The target was a DUF779 domain-containing protein from an unclassified Campylobacter.

Target sequence: MLKASKNALDLIEKLKALYPNFIIYVSGGCCDGSALMVYDDFKLGENDYKLGEIENIGIFVHIKHYKAYLEGKNLELDATRGRGSEFSLDYELNEHFLLHSELCEI

Starting nanobody, numbered sequentially along the chain: QVQLVESGGGLVQSGDSLRLSCTASGRLGSNIELGWYRQAPGKRRELVADILLDGKLLYADSVKGRFTISRDNTKDTVYLQMNSLKPEDTAVYYCNAYDTRRPTDYWGKGTQVTVSS

Co-folded model of the target and the binder:
Amino acid sequence: MLKASKNALDLIEKLKALYPNFIIYVSGGCCDGSALMVYDDFKLGENDYKLGEIENIGIFVHIKHYKAYLEGKNLELDATRGRGSEFSLDYELNEHFLLHSELCEI
Amino acid sequence: QVQLVESGGGLVQSGDSLRLSCTASGRLGSNIELGWYRQAPGKRRELVADILLDGKLLYADSVKGRFTISRDNTKDTVYLQMNSLKPEDTAVYYCNAYDTRRPTDYWGKGTQVTVSS
């Protein structure tokens, strides 16, 4: 089950004001420098699994990472201050997304 | 780009073993996960086995206990040891490299494995 904190909802609204369409992608493996990436030009493929939607924004992950780390967990999309990846659209907002689970913080 | 070359496929009988190998080359960083998928006629390509960045081994339920994935760290080579093969293991087996930072999948051309009863 995927839910969102107030911080995540607020960041989504800020992003919607700047970008008409975007997704959130859980990039990389667990606990090894992975990040939640905001893209407006990402092409979803056969291995991209949809974790859910928050405010009509899709959250995706590679199917093998879903099975390895996330399946069966309660998940919370959160956000905090500070820059994440320079390749993510939220970089310029000085905020970034987090994904909380029982396995590790992403 | 990442290039993948598979070998080791063939025609075998039920109960036999095969070992597949795949060598990855190109711009390989520390963020590449190597693994194996397969596709039987008329079916979607499915994950068979993968080695994740943290060392976790992932297997499809249908192959657990029979297949073993391993790698040679010095040559960017991944192996799939397939024991106790069954006719339902018949498929084209694809090597996969997943760049976790892009993110993107890279695929080999595949190698046919056929298991007769």
């Amino acid at each position: 089950m995927l839910k969102a904190s107030k911080n995540a909802l607020d960041l989504i609204e800020k992003l919607k004001a700047l970008y008409p369409n975007f997704i959130i992608y859980v990039s990389g493996g667990c606990c090894d420098g992975s990040a939640l990436m905001v893209y407006d030009d990402f092409k979803l493929g056969e291995n991209d699994y949809k974790l859910g939607e928050i405010e009509n924004i899709g959250i995706f992950v590679h199917i093998k990472h879903y099975k390895a780390y996330l399946e069966g967990k309660n998940l919370e999309l959160d956000a905090t201050r500070g820059r994440g990846s320079e390749f993510s659209l939220d970089y310029e907002l000085n905020e970034h997304f987090l994904l909380h689970s029982e396995l590790c913080e992403i | 780009q990442v290039q993948l070359v598979e070998s080791g496929g063939g025609l075998v009988q039920s109960g036999d073993s095969l070992r597949l190998s795949c060598t990855a080359s190109g711009r390989l960083g520390s963020n590449i996960e190597l693994g194996w998928y397969r596709q039987a006629p008329g079916k979607r390509r499915e994950l068979v086995a993968d080695i994740l960045l943290d060392g976790k081994l992932l297997y499809a339920d249908s192959v657990k206990g029979r297949f073993t994935i391993s790698r040679d760290n010095t040559k960017d080579t991944v192996y799939l040891q397939m024991n106790s093969l069954k006719p339902e293991d018949t498929a084209v087996y694809y090597c996969n490299a997943y760049d976790t930072r892009r993110p993107t999948d890279y695929w080999g051309k595949g190698t046919q494995v056929t298991v007769s009863s």

Nothing was tested at the bench: all structures and effects on binding are model predictions.

## Mutant 1: K56I

With K56I, predicted binding held steady. The CDR2 lysine had rested against target A68, and the isoleucine leaned on neighboring Y69 instead. One modest contact seems to have been traded for another, and the edit was not kept.

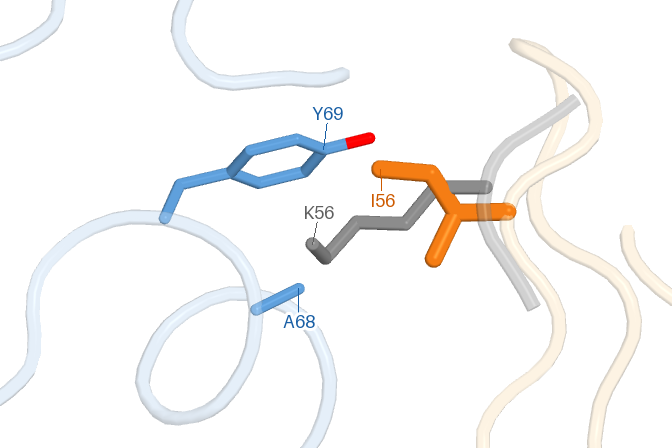
K56I beside target A68 and Y69, with the old side chain gray, the new one orange and target residues blue. Dashes in these pictures mark polar contacts in a single prediction; a bond that most other predictions lack is treated as absent in the text.

## Mutant 2: D54N+R102T+P103I

The D54N+R102T+P103I mutant was expected to bind less avidly than the best design so far, still the starting nanobody. In CDR2, N54 preserved the hydrogen bond to target Y69 but no longer packed against it, and K56 left target A68. In CDR3, T102 gave up the arginine's faint contact with target Y39. I103 covered the same target aromatics as the proline (Y25, Y39 and F42) and added S27. Losing proline's rigidity may have hurt, but the edits could not be separated.

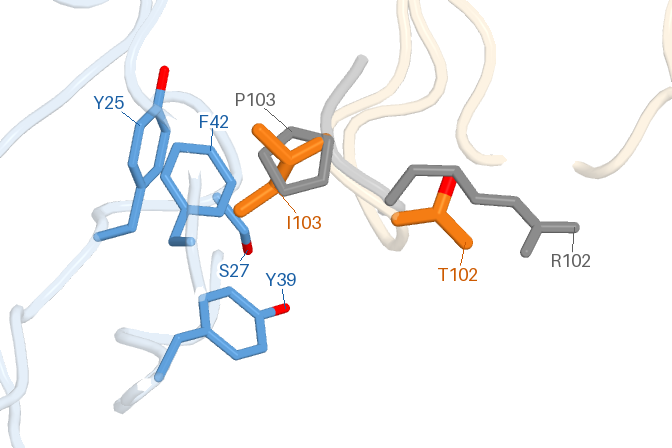
P103I and R102T with target Y25, S27, Y39 and F42.

## Mutant 3: E33L+D50E+L53I

For E33L+D50E+L53I, predicted affinity fell steeply, and the nanobody could not be placed reliably. E33 in CDR1 and D50 in CDR2 had both formed salt bridges with target K64, and E33 also hydrogen-bonded to target H65. Leucine can do neither, and glutamate at 50 lengthens the remaining acid. Since L53 had no stable contact, the changes around the lysine were the likelier cause.

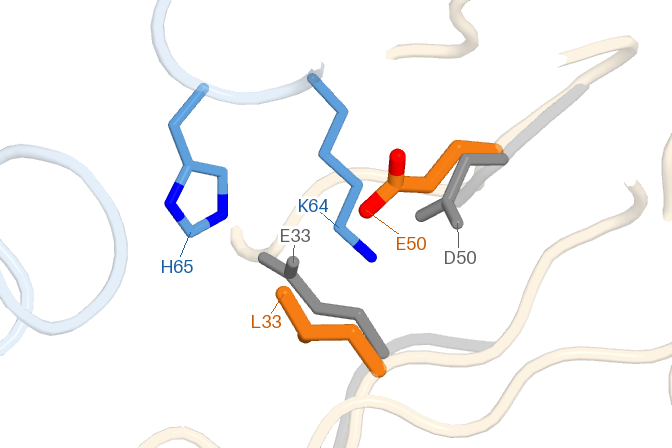
E33L and D50E near target K64 and H65, with the mutant laid onto the earlier design's pose.

## Mutant 4: L52M+L58T+D105E

The modelled effect of L52M+L58T+D105E on binding was unfavorable. Both CDR2 leucines had packed against target K64. M52 stayed on it while exchanging target Y69 for H65, and K56 picked up Y69, but the smaller T58 left the lysine and only grazed target A68. In CDR3, E105 retained the aspartate's hydrogen bonds to target N47 and H62 and added packing on both. Thinner nonpolar cover for K64 was one plausible cost.

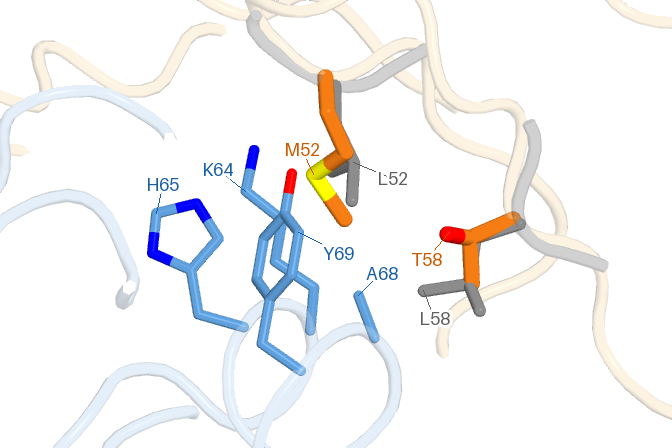
L52M and L58T with target K64, H65, A68 and Y69.

## Mutant 5: D50E

So how did D50E alone compare with the best design so far? It was predicted to bind far more weakly. The glutamate still packed and formed a salt bridge with target K64, but binder L52 lost the lysine and D105 lost its hydrogen bond to target N47. One extra methylene apparently satisfied the charge at the expense of the surrounding fit. This edit could have accounted for much of mutant 3's decline.

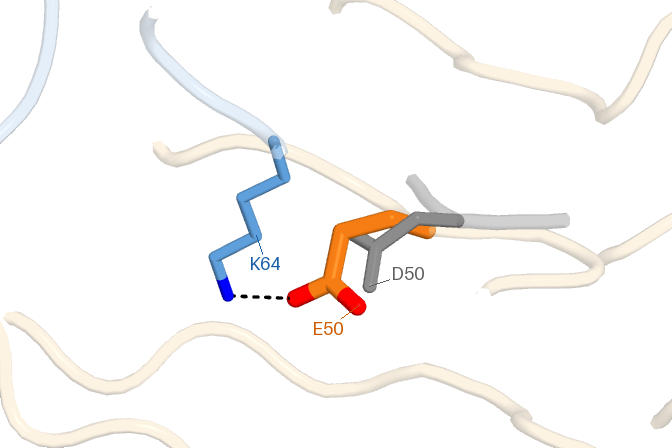
D50E next to target K64.

## Mutant 6: L58T+N96S+D105F

With L58T+N96S+D105F, computed binding weakened sharply, leaving no trustworthy pose. L58 had packed on target K64, and N96 in CDR3 had just brushed it; both became smaller. Phenylalanine at 105 could not reproduce the aspartate's hydrogen bonds to target N47 and H62. Putting a bulky ring in that polar spot may have compounded the loss of packing.

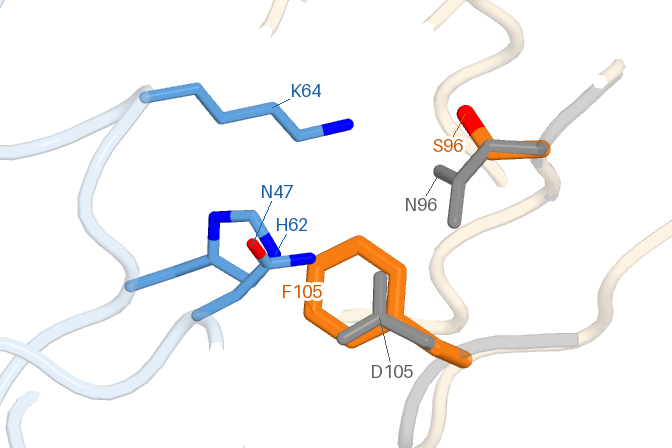
D105F and N96S near target N47, H62 and K64, with the mutant laid onto the earlier design's pose.

## Mutant 7: I32Y+L53R+K56G

The I32Y+L53R+K56G mutant was expected to hold the target less tightly than the best design so far. Binder position 32, in CDR1, made no lasting contact with either side chain. R53 gained a salt bridge to target D32 where the leucine had been idle, but G56 abandoned target A68 and L52 slipped off target K64. Glycine may have loosened CDR2 by more than the new charge pair could repay.

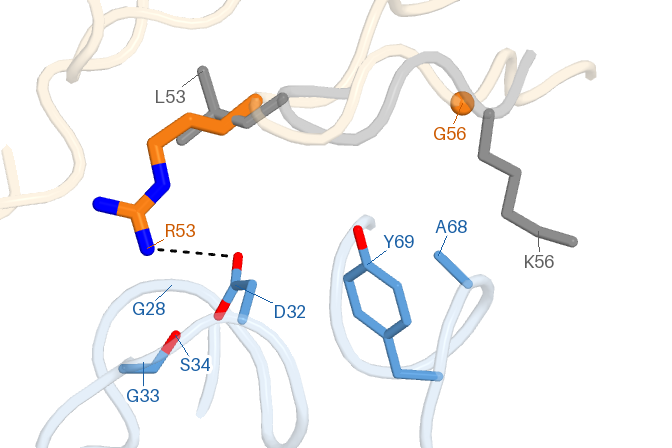
L53R and K56G with target G28, D32, G33, S34, A68 and Y69.

## Mutant 8: D54N+K56G+R102T

For D54N+K56G+R102T, predicted affinity went down. N54 only skimmed target Y69, losing the aspartate's hydrogen bond and packing, while T102 stayed as marginal on target Y39 as the arginine. G56 again offered target A68 nothing, and L52 again left target K64. That repetition suggested a side chain at 56 helps seat CDR2, although K56G was never tried alone.

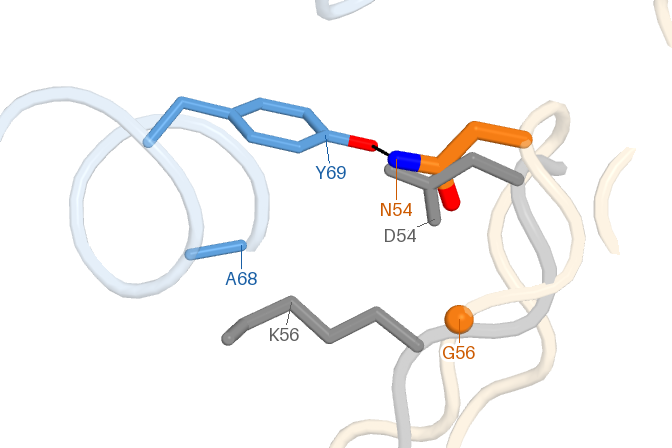
D54N and K56G beside target A68 and Y69.

## Mutant 9: R102H

The computed effect of R102H on binding was favorable, and this mutant became the best design so far. The contacts did not explain it: the arginine had scarcely reached target Y39, and the histidine had no consistent partner. A shorter, largely neutral side chain may simply have suited this part of CDR3.

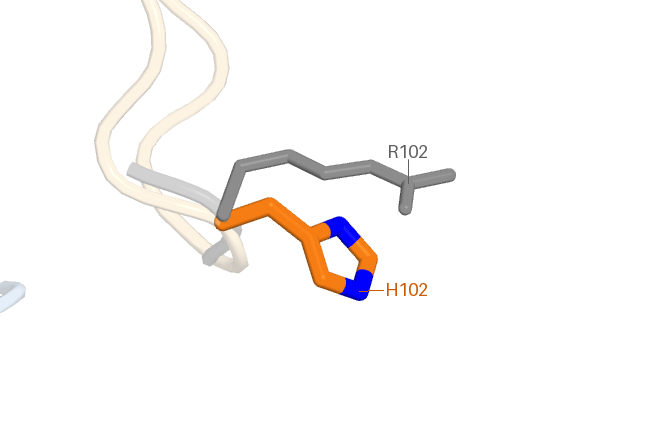
R102H, with no target residue close enough to be drawn.

## Mutant 10: T104R

Set against the best design so far, now carrying H102, T104R was predicted to bind about the same. Neither threonine nor arginine at this CDR3 position engaged the target, though binder L58 gained a contact with target A68. The site appeared tolerant, and the edit was set aside.

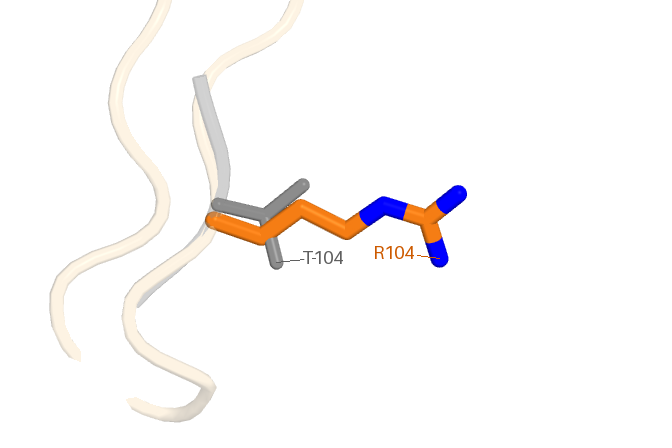
T104R, with no target residue near enough to be shown.

## Mutant 11: E33G+D54T+Y98W

With E33G+D54T+Y98W, predicted binding dropped heavily and no dependable complex emerged. Glycine removed the E33 side chain that had held target K64 and H65. D54 had bonded to target Y69, albeit close to the like charge of target D32, and Y98 in CDR3 had lain against target H62, K64 and H65. As in mutant 3, losing E33 was a natural suspect, but blame could not be assigned to a single edit.

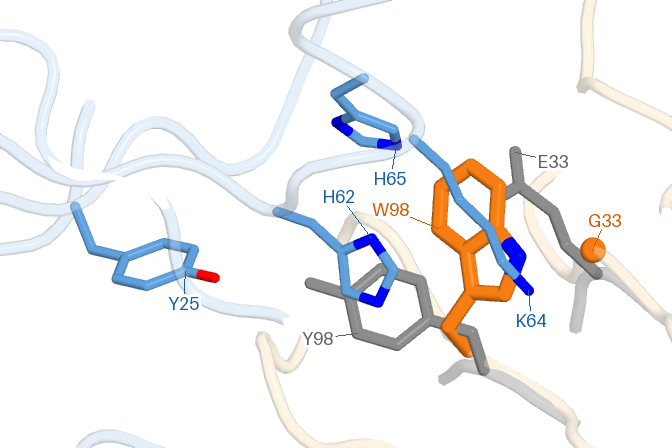
Y98W and E33G with target Y25, H62, K64 and H65.

## Mutant 12: L52T+N96D+Y98V

The L52T+N96D+Y98V mutant was expected to bind much less avidly than the best design so far. D96 gained a salt bridge to target K64, T52 a hydrogen bond to target Y69, and binder K56 and R101 made backbone-mediated bonds to target A68 and S27. L58 also reached A68. However, T52 left K64, V98 fell short of target H65, and D54 stopped packing on Y69. The added polar contacts apparently could not replace the bulk of leucine and tyrosine.

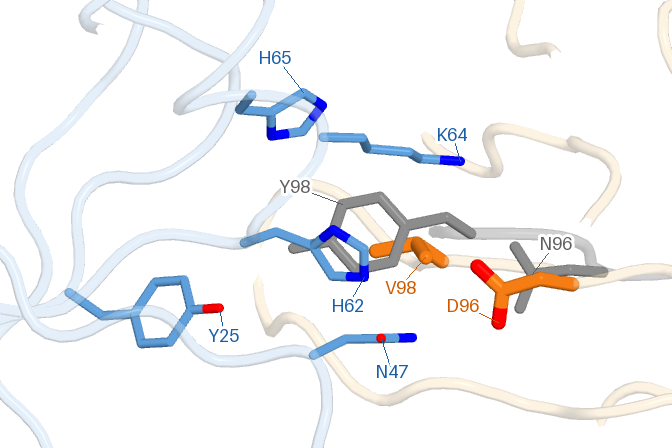
Y98V and N96D with target Y25, N47, H62, K64 and H65.

## Mutant 13: K56I+L58F+Y98W

For K56I+L58F+Y98W, predicted affinity rose, and all three edits joined H102 in the best design so far. I56 spanned target A68 and Y69, and F58 extended from target K64 to K67, whose long aliphatic stems suit a flat ring. W98 left K64 but kept target H62 and H65, reached Y25 and hydrogen-bonded to the S27 backbone.

Elsewhere, binder N31 bonded to the target D32 backbone, framework Y37 bonded to target H62, and L52 met target H65. E33 lost its packing on K64, R45 its salt bridge to target E46, and D105 its bond to target N47. K56I alone had been neutral, which pointed toward the larger aromatics without isolating either.

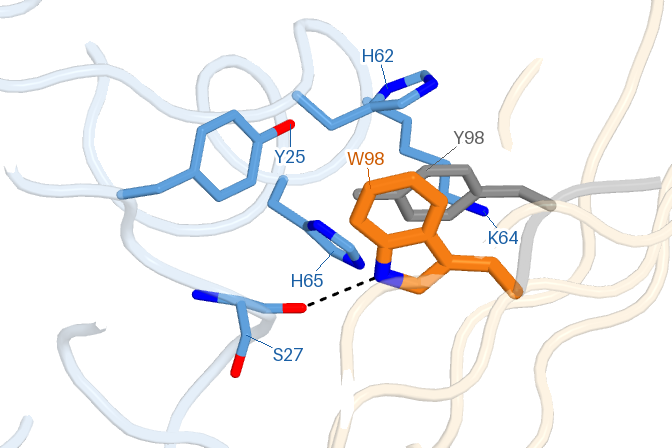
Y98W with target Y25, S27, H62, K64 and H65.

## Mutant 14: D50L+L53E+H102F

The modelled effect of D50L+L53E+H102F on binding was strongly unfavorable, with no credible pose. In the best design so far, L53 now lay against target D32 and H102 against target F87. Glutamate at 53 risked repelling that aspartate, phenylalanine at 102 removed the ring's polar atoms, and leucine at 50 removed a salt bridge to target K64. Any could have contributed, though position 50 had already proved sensitive.

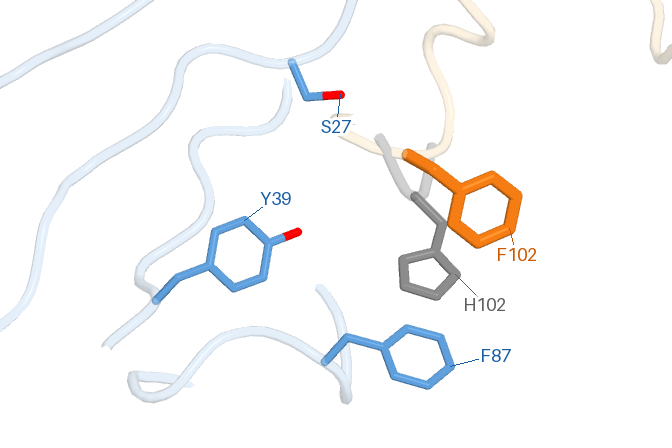
H102F near target S27, Y39 and F87.

## Mutant 15: L28I

Between L28I and the best design so far, there was little to choose in predicted binding. This CDR1 position made no sustained contact as either leucine or isoleucine, so moving the branch point presumably mattered little. The edit was not retained.

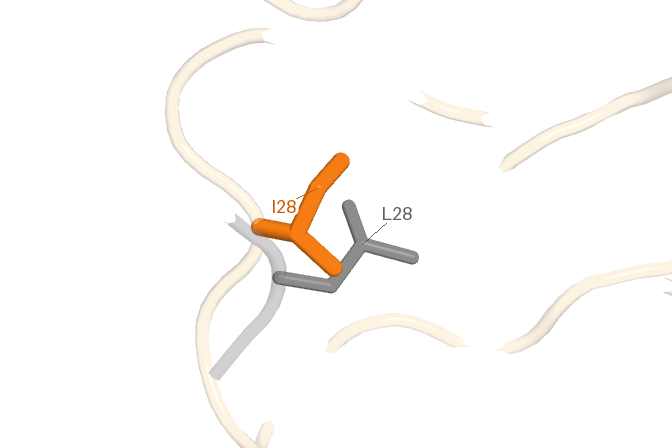
L28I, with no target residue close enough to be drawn.

## Mutant 16: P103M

With P103M, computed binding weakened greatly, and the binder's position became uncertain. The CDR3 proline had nestled against target S27, M37 and Y39. Methionine is also nonpolar, but it is longer and leaves the backbone freer. This single edit suggested that proline's compact shape or its restraint on the loop mattered, consistent with the decline in the mutant containing P103I.

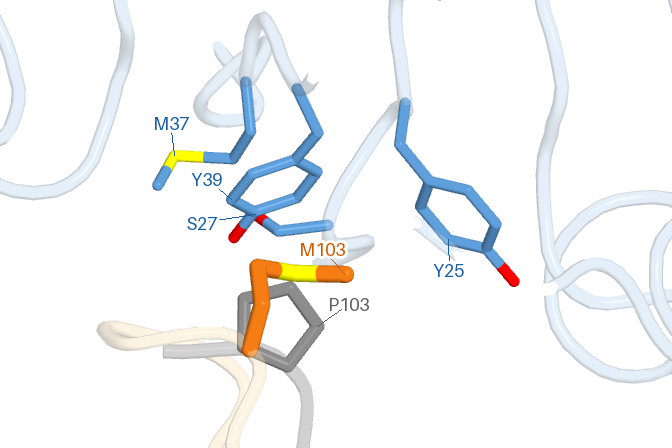
P103M with target Y25, S27, M37 and Y39.

## Mutant 17: L28I+D54N+T104R

The L28I+D54N+T104R mutant was expected to bind more avidly than the best design so far, and all three edits were kept. I28 and R104 remained uninvolved with the target, while N54 exchanged the aspartate's contacts with target Y69 for a hydrogen bond to the target C31 backbone. Binder N31 lost its bond to target D32, L52 left Y69, and I56 left target A68.

The neutral amide may have eased repulsion near D32, and the other two edits had made little difference singly. Still, D54N was never isolated and had appeared in two mutants with weaker predicted binding, so any benefit probably depended on its surroundings.

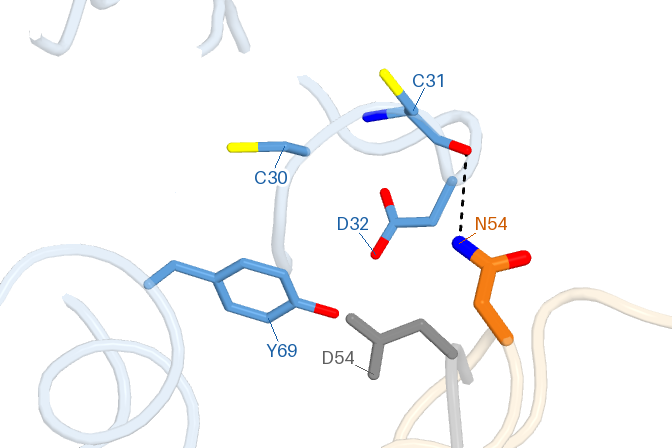
D54N with target C30, C31, D32 and Y69.

## What the predictions favor

The best design overall carried L28I+D54N+K56I+L58F+Y98W+R102H+T104R. It was predicted to bind far better than the starting nanobody, with a confidently modelled interface.

Final sequence: QVQLVESGGGLVQSGDSLRLSCTASGRIGSNIELGWYRQAPGKRRELVADILLNGILFYADSVKGRFTISRDNTKDTVYLQMNSLKPEDTAVYYCNAWDTRHPRDYWGKGTQVTVSS

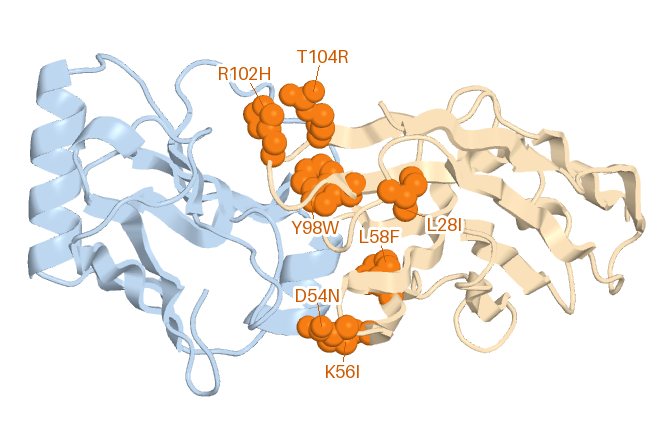
The whole final complex, with the target pale blue, the binder pale orange and side chains that differ from the start as orange spheres.

The predictions favored a binder organized around target K64 and H65. Glutamate at binder position 33 and aspartate, specifically, at 50 met the lysine's charge, while L47, L52, F58 and W98 packed around it. Position 98 suited a large aromatic that also reached target Y25, S27, H62 and H65. Beside it, P103 fitted against target Y25, S27, M37 and Y39, and the polar ring of H102 bonded to target Y39 and packed on F87.

At the edges, the favored design placed nonpolar I56 on target Y69, L53 on target D32 and neutral N54 by the target C31 backbone. Framework Y37 bonded to target H62, and R44 paired with target E46. Binder positions 28 and 104 tolerated the changes tried.

The clearest things to avoid were lengthening D50 and replacing P103 with methionine. Combined edits also argued against removing E33, shrinking residues 52, 56, 58 or 98, and putting a bulky nonpolar group at 105. An extra salt bridge did not rescue predicted binding when the packing around target K64 and H65 suffered.